I want to walk you through one design story, and I'd like you to guess along as we go. The target is a PAS domain S-box protein from Archaea, quite possibly just one domain of a longer chain. PAS domains are common sensing modules, found across all kingdoms of life.

Here is the target's sequence: MIFLYTICIHFEKRLIVMVETNLLWMKKSYFDDTIDGELHAAIDMDSYKSNMERKLKESEKWQAAIINNIGDAVIAIDEKGFIKLINPFAEALTGWSKVDAVGKPLKEIFNIINEKTGEIAEDPVIKVIREGTFFGLSEQTTLVNRNGANIPVDIIGLPVLDDENNIMGITLVFYDIVERNKMERAIFCK

The site we care about is mostly a face of beta strands. Much of it is greasy: A76, I77, L85, I156, L158, V160, L161, M168 and V173 all belong to the target's strands. Around that face sit polar and charged residues, among them the target's D72, N87 and D163 in loops, K84 and D154 in strands, and N69 in a helix. So a binder meets oil in the middle and opportunities for polar contact around it.

The binder is a 64-residue minibinder made of helices, and it started out like this: SNWERYINAYLAIIQEFKELGLTYWHRATVKQAIDFAEEVVPKADPETRKKFEEIIEELRKELQ

Backbone model:
Amino acid sequence: MIFLYTICIHFEKRLIVMVETNLLWMKKSYFDDTIDGELHAAIDMDSYKSNMERKLKESEKWQAAIINNIGDAVIAIDEKGFIKLINPFAEALTGWSKVDAVGKPLKEIFNIINEKTGEIAEDPVIKVIREGTFFGLSEQTTLVNRNGANIPVDIIGLPVLDDENNIMGITLVFYDIVERNKMERAIFCK
Amino acid sequence: SNWERYINAYLAIIQEFKELGLTYWHRATVKQAIDFAEEVVPKADPETRKKFEEIIEELRKELQ
């Protein structure tokens, strides 16, 4: 709550500063072009206000998009399934630090089960390689972290293709479904 | 919809590669995200189409 609220306020402050800077630039440019320098009424305050409201609304739209992606865990692996990248959110969810995880096979740190069947889910690397396309969410997918905690997650696996359409890596994007829903409710301030 | 889940995943990945300076991976992922979004646009309802067209415009700027 407080972390995401702070991000919202900080993002709004930066947009407000950009708008004020643009207004000052417009005023300076307009006065530089004015012949006698006495023209103070040429700035259309209705147009300025309307432009500011539009920029604020665009900022709120981008805030929502950013917040939907805040807290996404990301793991990138090479074409052989060895971890190339693990971000802080993936460290938190898996229980594996970057130092311990980078260079390891994905299957050692990313343990997923299907809650409906209780079985280990198919290896995401094999699925992406075999199908060559996006694989969708596995319903009822649970991540078993290093400490044995079960975390219900949404997972998307995406191939990274070189210019010749060869798989050079695979990225996994996942998030805690329960925590994501709580954050979305809180952030929209309703 | 699943389309929004996929595009949001792409945006998260693009951000991570950009922040880490993985330039080749970043460009590859931006191109793939554009291709995906362009395939969605003709299939989508008007609201989703507008959203995805805006995303395509922003992603094309990333390639500059």

Its first helix lay along the strands, with A9, I13 and F17 against greasy target residues, R5 in a salt bridge with the target's D154, and E16 hydrogen-bonded to the target's N87. The second helix brought W25, K31 and Q32 to the target. No one has tested any of this at the bench: the structures are models, and so is every statement about binding, so whether any of these proteins truly binds is unknown. Each trial changed the best design so far, which I'll call the incumbent.

The first trial was Y24->Q. Y24 sat at the start of the binder's second helix and packed against the target's M168. What would you expect from trading a big aromatic ring for a smaller, polar side chain? The predicted grip of the Y24->Q variant on the target tightened, and Q24 went into the incumbent. The new glutamine still packed on the target's M168, so the contacts alone don't explain the gain. Perhaps the full ring simply wasn't needed there.

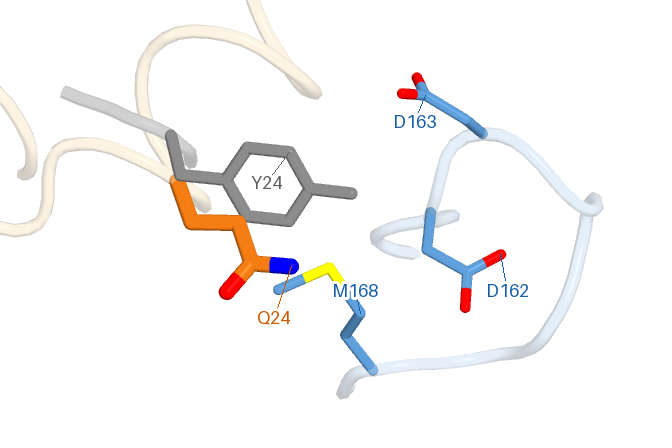
Y24->Q in close-up, with the old side chain in gray, the new one in orange, and the target's D162, D163 and M168 in blue. These views use one predicted model apiece and draw its polar contacts as dashes; only those that persist from model to model count as bonds in the text.

Next came three swaps at once, I13->V/L22->A/T29->R. I13, in the first helix, packed on the target's L158, T171 and V173. L22, in the loop between the helices, packed on the target's K84, and T29 in the second helix only brushed the target's V160. I13->V/L22->A/T29->R: by prediction, a much worse binder. The incumbent stayed. The model no longer placed these side chains reliably against the target. Two swaps trimmed greasy bulk and one added a charge, but arriving together they can't be told apart.

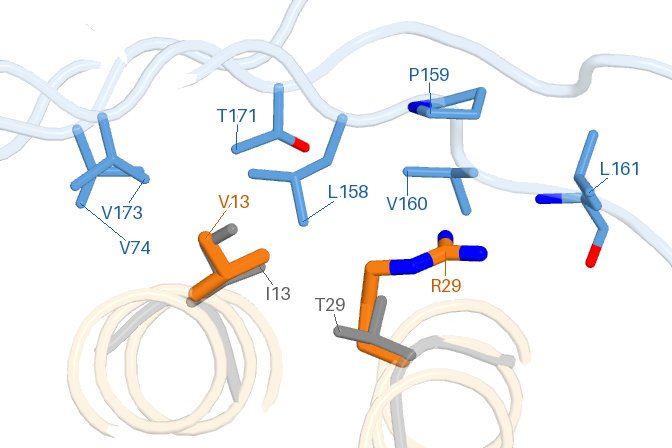
The I13->V and T29->R swaps laid onto the earlier design's pose, near the target's L158, V160, T171 and V173.

The following trial was also a triple, F17->A/L22->F/Q24->L. F17, in the first helix, packed its ring on the target's A76 and L85. L22 still sat on the target's K84, and Q24 on the target's M168. If you made F17->A/L22->F/Q24->L in this binder, predicted binding went down, and by a lot. The incumbent held. Again, none of the three new side chains had a trustworthy placement. Losing the F17 ring would remove a good deal of greasy surface, which may be part of it, but this trial can't assign the blame.

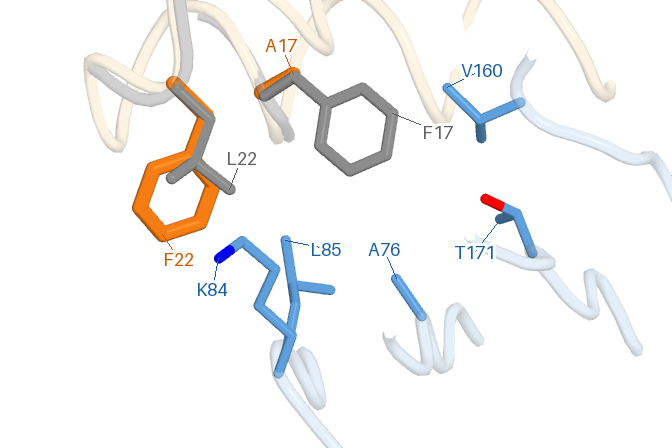
The F17->A and L22->F swaps laid onto the earlier design's pose, near the target's A76, K84, L85 and V160.

Then a single swap, I13->K. This is the same isoleucine, resting on the target's L158, T171 and V173. Lysine is long and flexible, but it carries a positive charge. The modelled grip of the I13->K variant on the target loosened badly, so I13 remained in the incumbent. The lysine had no dependable position at the interface. The likely reason is that a charge is poorly suited to a spot lined by a leucine and a valine.

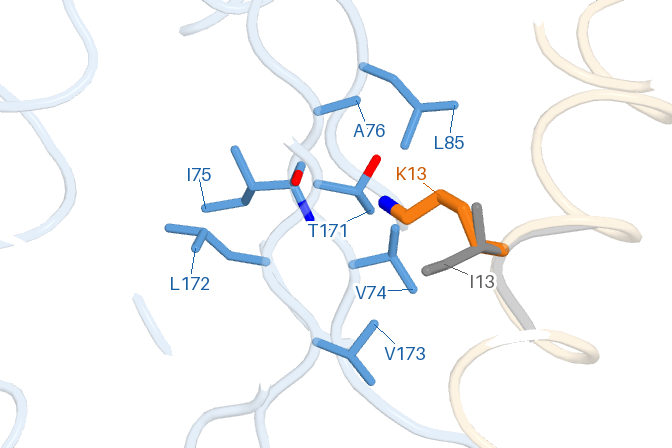
I13->K laid onto the earlier design's pose, with the target's V74, A76, L85, T171 and V173 among the residues drawn.

Now a subtle one, E16->Q. E16, in the first helix, packed on the target's V74 and N87 and hydrogen-bonded to N87. Glutamine is almost the same size and can still hydrogen-bond, but the negative charge is gone. E16->Q: predicted to be a far worse binder. The incumbent kept its glutamate. Q16 only grazed the target's V74 and N87, the hydrogen bond was lost, and nearby A9 let go of the target's I156. Since size hardly changed, the missing charge is the natural suspect.

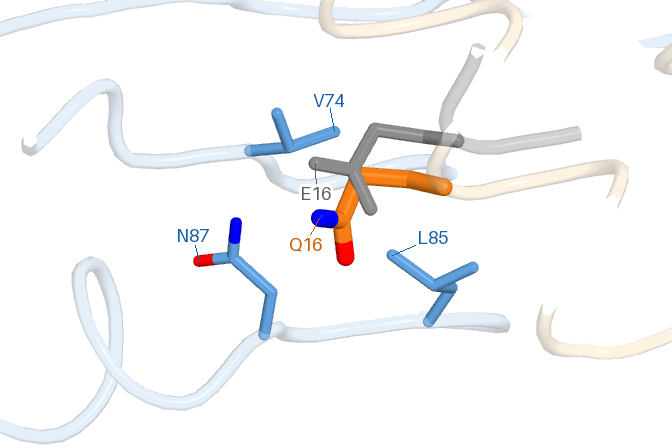
E16->Q in close-up, beside the target's V74, L85 and N87.

The next trial was Y6->H. Near the start of the first helix, Y6 packed on the target's T133, F134, F135 and I156. Histidine is a smaller, more polar ring. If you made Y6->H in this binder, predicted binding went up, and H6 was carried forward. The histidine touched fewer target residues, just T133 and F135, while the binder's F17 picked up the target's V160. One possible reading is that a smaller ring is enough at this spot, though a count of neighbors would have suggested the opposite result.

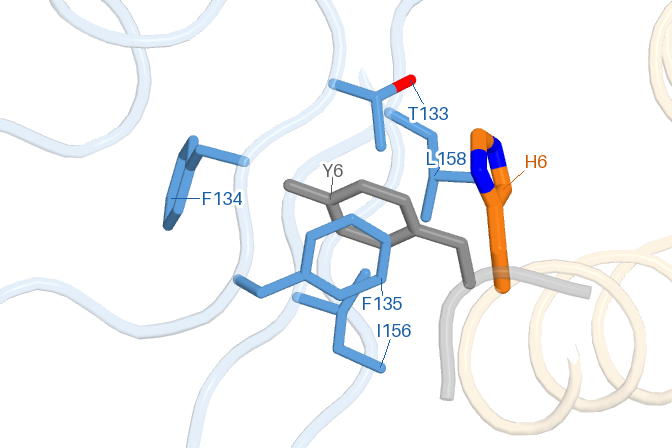
Y6->H in close-up, with the target's T133, F134, F135, I156 and L158.

After that came F17->Y, which adds a single hydroxyl to the ring. In the incumbent, F17 now packed on the target's A76, L85 and V160. The expected grip of the F17->Y variant on the target loosened, severely, and the phenylalanine stayed. The model gave the tyrosine no reliable placement. All three of those target neighbors are greasy, so a polar hydroxyl was probably unwelcome among them.

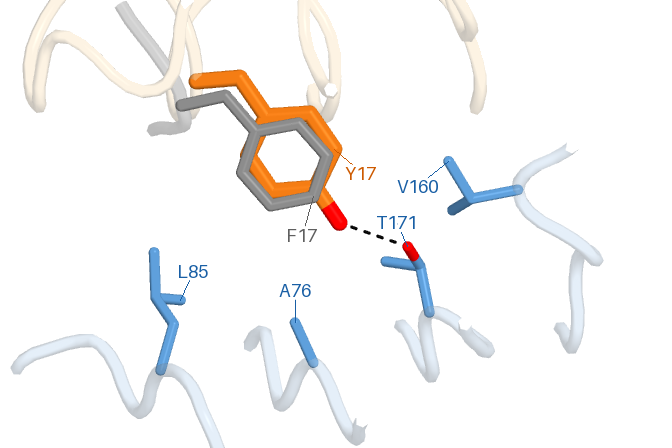
F17->Y in close-up, near the target's A76, L85, V160 and T171.

Then we moved to the second helix for Q32->F. The side chain of Q32 hydrogen-bonded to the backbone of the target's P159 and L161, and it packed on L161 too. Phenylalanine brings more greasy surface but can't make those hydrogen bonds. Q32->F: a much worse binder, according to the model. Q32 stayed in the incumbent. The new ring found no settled position, and the likeliest cost was the lost hydrogen bonding to the target's strand.

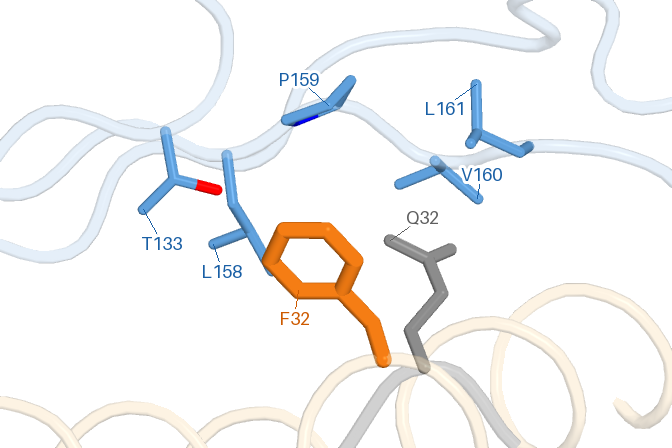
Q32->F in close-up, with the target's T133, L158, P159, V160 and L161.

Another triple followed, E16->Q/H26->F/K51->E. E16 now packed on the target's V74, L85 and N87, still hydrogen-bonded to N87. H26 in the second helix and K51 in the third had no steady contact with the target. If you made E16->Q/H26->F/K51->E in this binder, predicted binding dropped a long way. The incumbent was unchanged. The whole pose shifted, Q16 merely skimmed the target's N87, and F17 lost the target's V160. F26 and E51 still touched nothing steadily, which makes position 16 the obvious place to look, but this trial alone can't prove it.

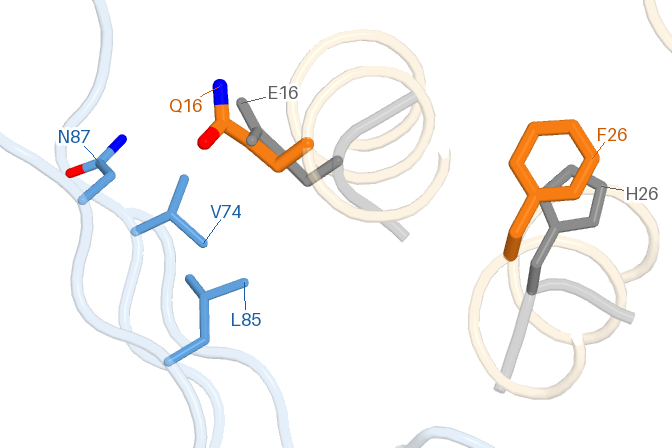
E16->Q and H26->F in close-up, with the target's V74, L85 and N87.

The next trial was E16->Q by itself, on that same incumbent, with the glutamate making the same contacts I just described. The computed grip of the E16->Q variant on the target again loosened sharply, and E16 stayed. Q16 only skimmed the target's V74, L85 and N87, the hydrogen bond was gone, and F17 lost the target's V160 once more. So this one swap was enough to do the damage, which again points to the glutamate's charge.

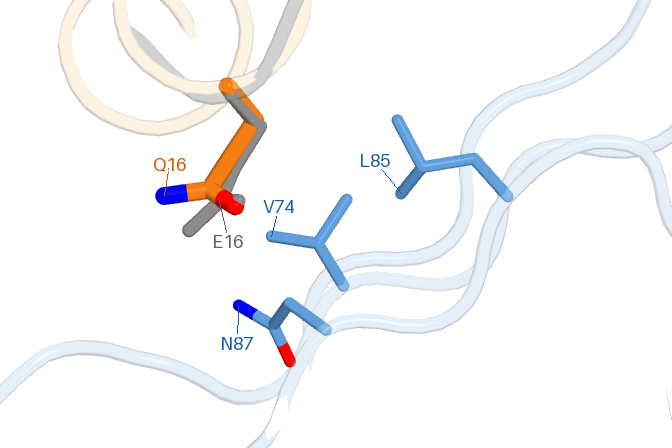
E16->Q alone in close-up, with the target's V74, L85 and N87.

Next, a tiny change: A28->G. A28 sits in the second helix and barely reached the target's V160, L161 and M168. Only a methyl group was at stake. A28->G: a far worse binder, by prediction. The alanine stayed in the incumbent. The model could no longer place this position with confidence. So slight a contact hardly accounts for so large a drop. Glycine makes a helix more flexible, and that may be the better explanation.

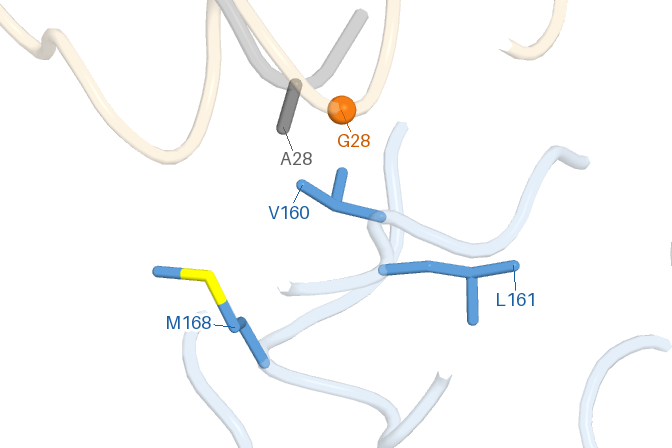
A28->G in close-up, with the target's V160, L161 and M168.

Then three swaps together, A12->S/L20->A/Q24->K. A12, in the first helix, just brushed the target's V74. L20, near that helix's end, packed on the target's L85, and Q24 packed on the target's M168. If you made A12->S/L20->A/Q24->K in this binder, predicted binding went up, by a large margin, and all three were carried forward. S12 packed on the target's N69 and hydrogen-bonded to its D72. A20 and K24 touched the target only lightly, while L22 gained the target's L85. The serine's new hydrogen bond is an appealing explanation, but no trial separated the three.

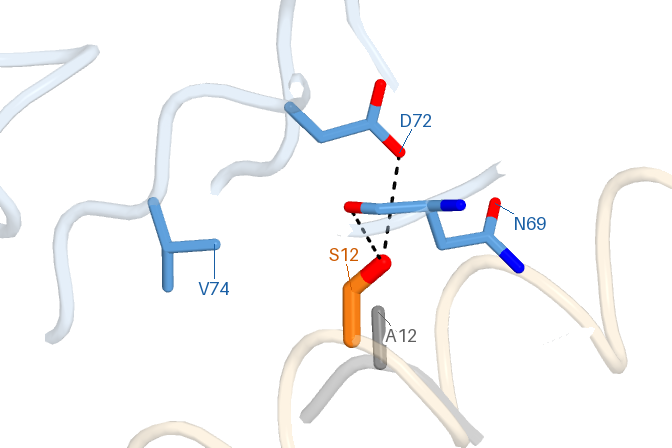
The A12->S swap in close-up, with the target's N69, D72 and V74.

The next trial went to the third helix, with E58->R. E58 packed on the target's W62, and arginine reverses its charge. The predicted grip of the E58->R variant on the target neither tightened nor loosened, so the incumbent stayed. R58 had no steady contact with the target, while K24 now packed on the target's M168. A contact given up here and one gained there may roughly have balanced.

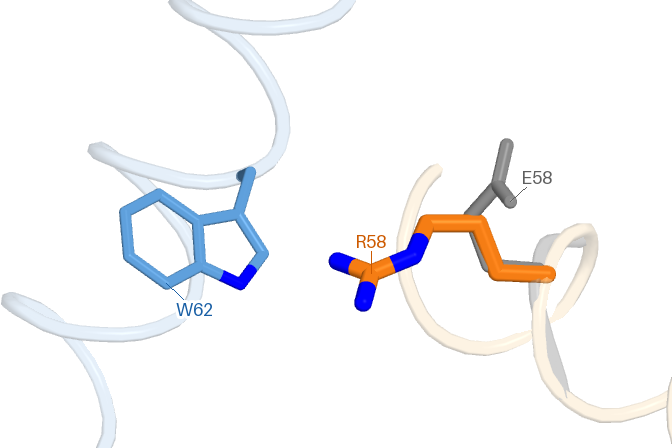
E58->R in close-up, beside the target's W62.

Then R5->W, back near the start of the first helix. R5 packed on the target's F135 and formed a salt bridge with its D154. R5->W: no real change in predicted binding. The incumbent kept its arginine. W5 spread over the target's F135, D154, I155, I156 and Y175, while A9 lost the target's L158. It looks like a trade, with the salt bridge exchanged for broad aromatic packing.

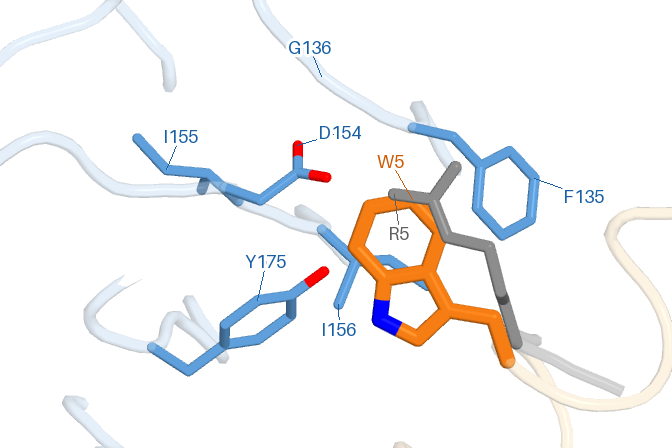
R5->W in close-up, with the target's F135, D154, I155, I156 and Y175 among the residues drawn.

Next was Q32->V, at the glutamine that hydrogen-bonds to the backbone of the target's P159 and L161. It also packed on the target's V160 and L161. If you made Q32->V in this binder, predicted binding went down steeply, and Q32 stayed. V32 held no steady contact with the target, N2 lost the target's F135, and A9 lost its L158. Valine, like phenylalanine, can't supply the side-chain hydrogen bonds, so the same inference covers both.

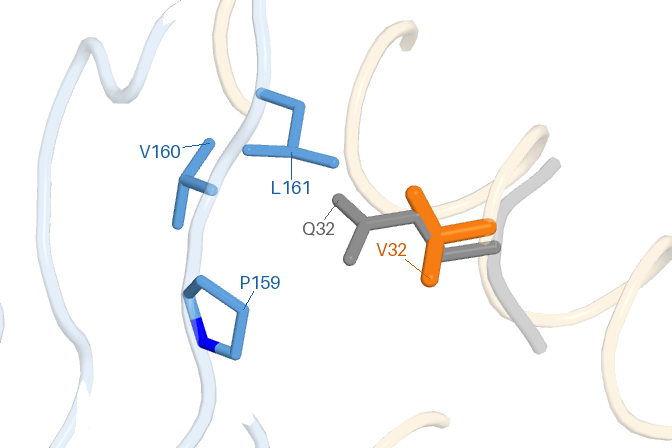
Q32->V in close-up, with the target's P159, V160 and L161.

The next trial returned to the third helix with E58->L, replacing the charge near the target's W62 with a greasy side chain. The modelled grip of the E58->L variant on the target stayed about where it was, and so did the incumbent. L58 still packed on the target's W62, and K24 again gained the target's M168. Together with the arginine result, this suggests that the side chain here matters little.

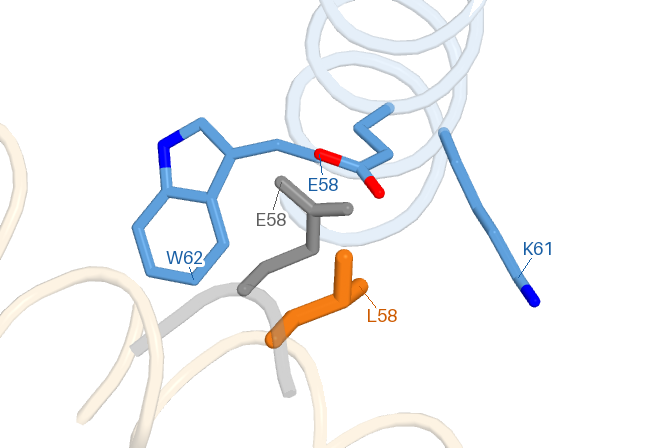
E58->L in close-up, near the target's K61 and W62.

Then I13->W, at the isoleucine packed on the target's L158, T171 and V173. Tryptophan is greasy like isoleucine, but much larger. I13->W: a worse binder, in the model's view. The incumbent kept I13. Yet W13 touched more of the target, adding V74, I156 and L172, with hydrogen bonds to T171 and to the backbone of L172. Meanwhile A9 lost the target's L158. Those contacts don't explain the drop. My guess is that the ring is too big for this spot.

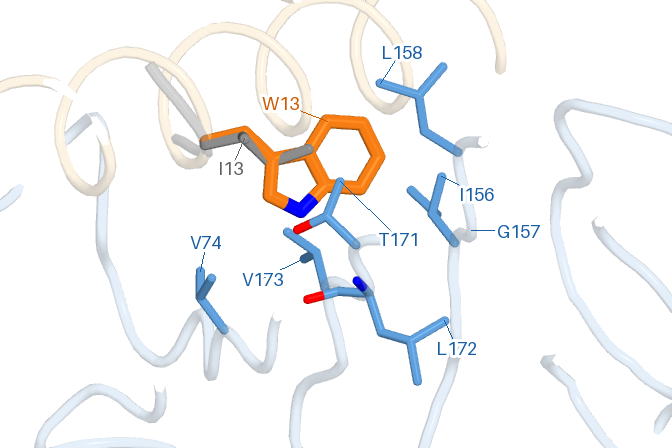
I13->W in close-up, with the target's V74, I156, L158, T171, L172 and V173 among the residues drawn.

That leaves the design from the A12->S/L20->A/Q24->K trial as the best overall, predicted to be far better than the start. It differs from the starting binder at four positions: H6, S12, A20 and K24. Its sequence is: SNWERHINAYLSIIQEFKEAGLTKWHRATVKQAIDFAEEVVPKADPETRKKFEEIIEELRKELQ

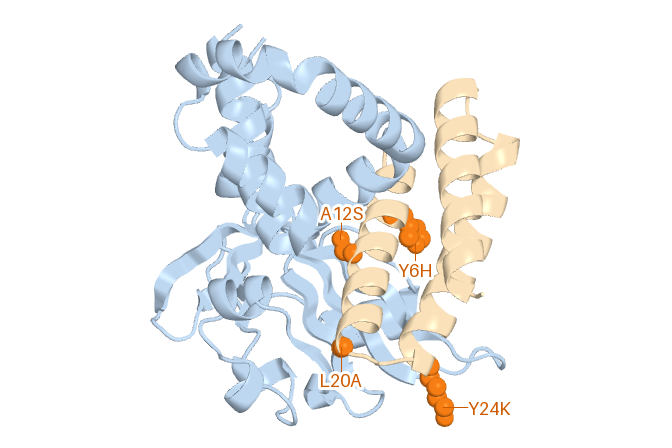
The whole final complex, with the target in pale blue, the binder in pale orange, and the side chains that differ from the start as orange spheres.

So what does this target want from a binder? The predictions favor a first helix with a greasy, well-fitted center. Position 13 wants a mid-sized greasy side chain: isoleucine outranked both the charged lysine and the bulky tryptophan, and valine fared badly too, though only alongside other swaps. Position 17 wants phenylalanine against the target's A76, L85 and V160. Even one added hydroxyl was costly, and alanine failed in mixed company.

Around that center, the predictions favor precise polar partners. Position 16 wants glutamate facing the target's N87, since glutamine lost badly each time. Position 32 wants a side chain that can hydrogen-bond to the backbone of the target's P159 and L161. Glutamine does so, while phenylalanine and valine can't. Serine at 12, bonded to the target's D72, looks promising, but it shares its credit with the swaps at 20 and 24.

Some positions are more forgiving. At 5, a salt bridge to the target's D154 and a broad aromatic ring came out about even. At 58, glutamate, arginine and leucine were all much alike. At 6, a histidine beat a larger tyrosine, and at 24 a glutamine did the same.

As for what to avoid, the predictions warn against polar or charged groups in the greasy center, greasy side chains where the target's backbone needs a hydrogen-bonding partner, and glycine at 28 in the second helix. And don't judge a swap by how much it touches: the tryptophan at 13 reached more of the target and still ranked lower.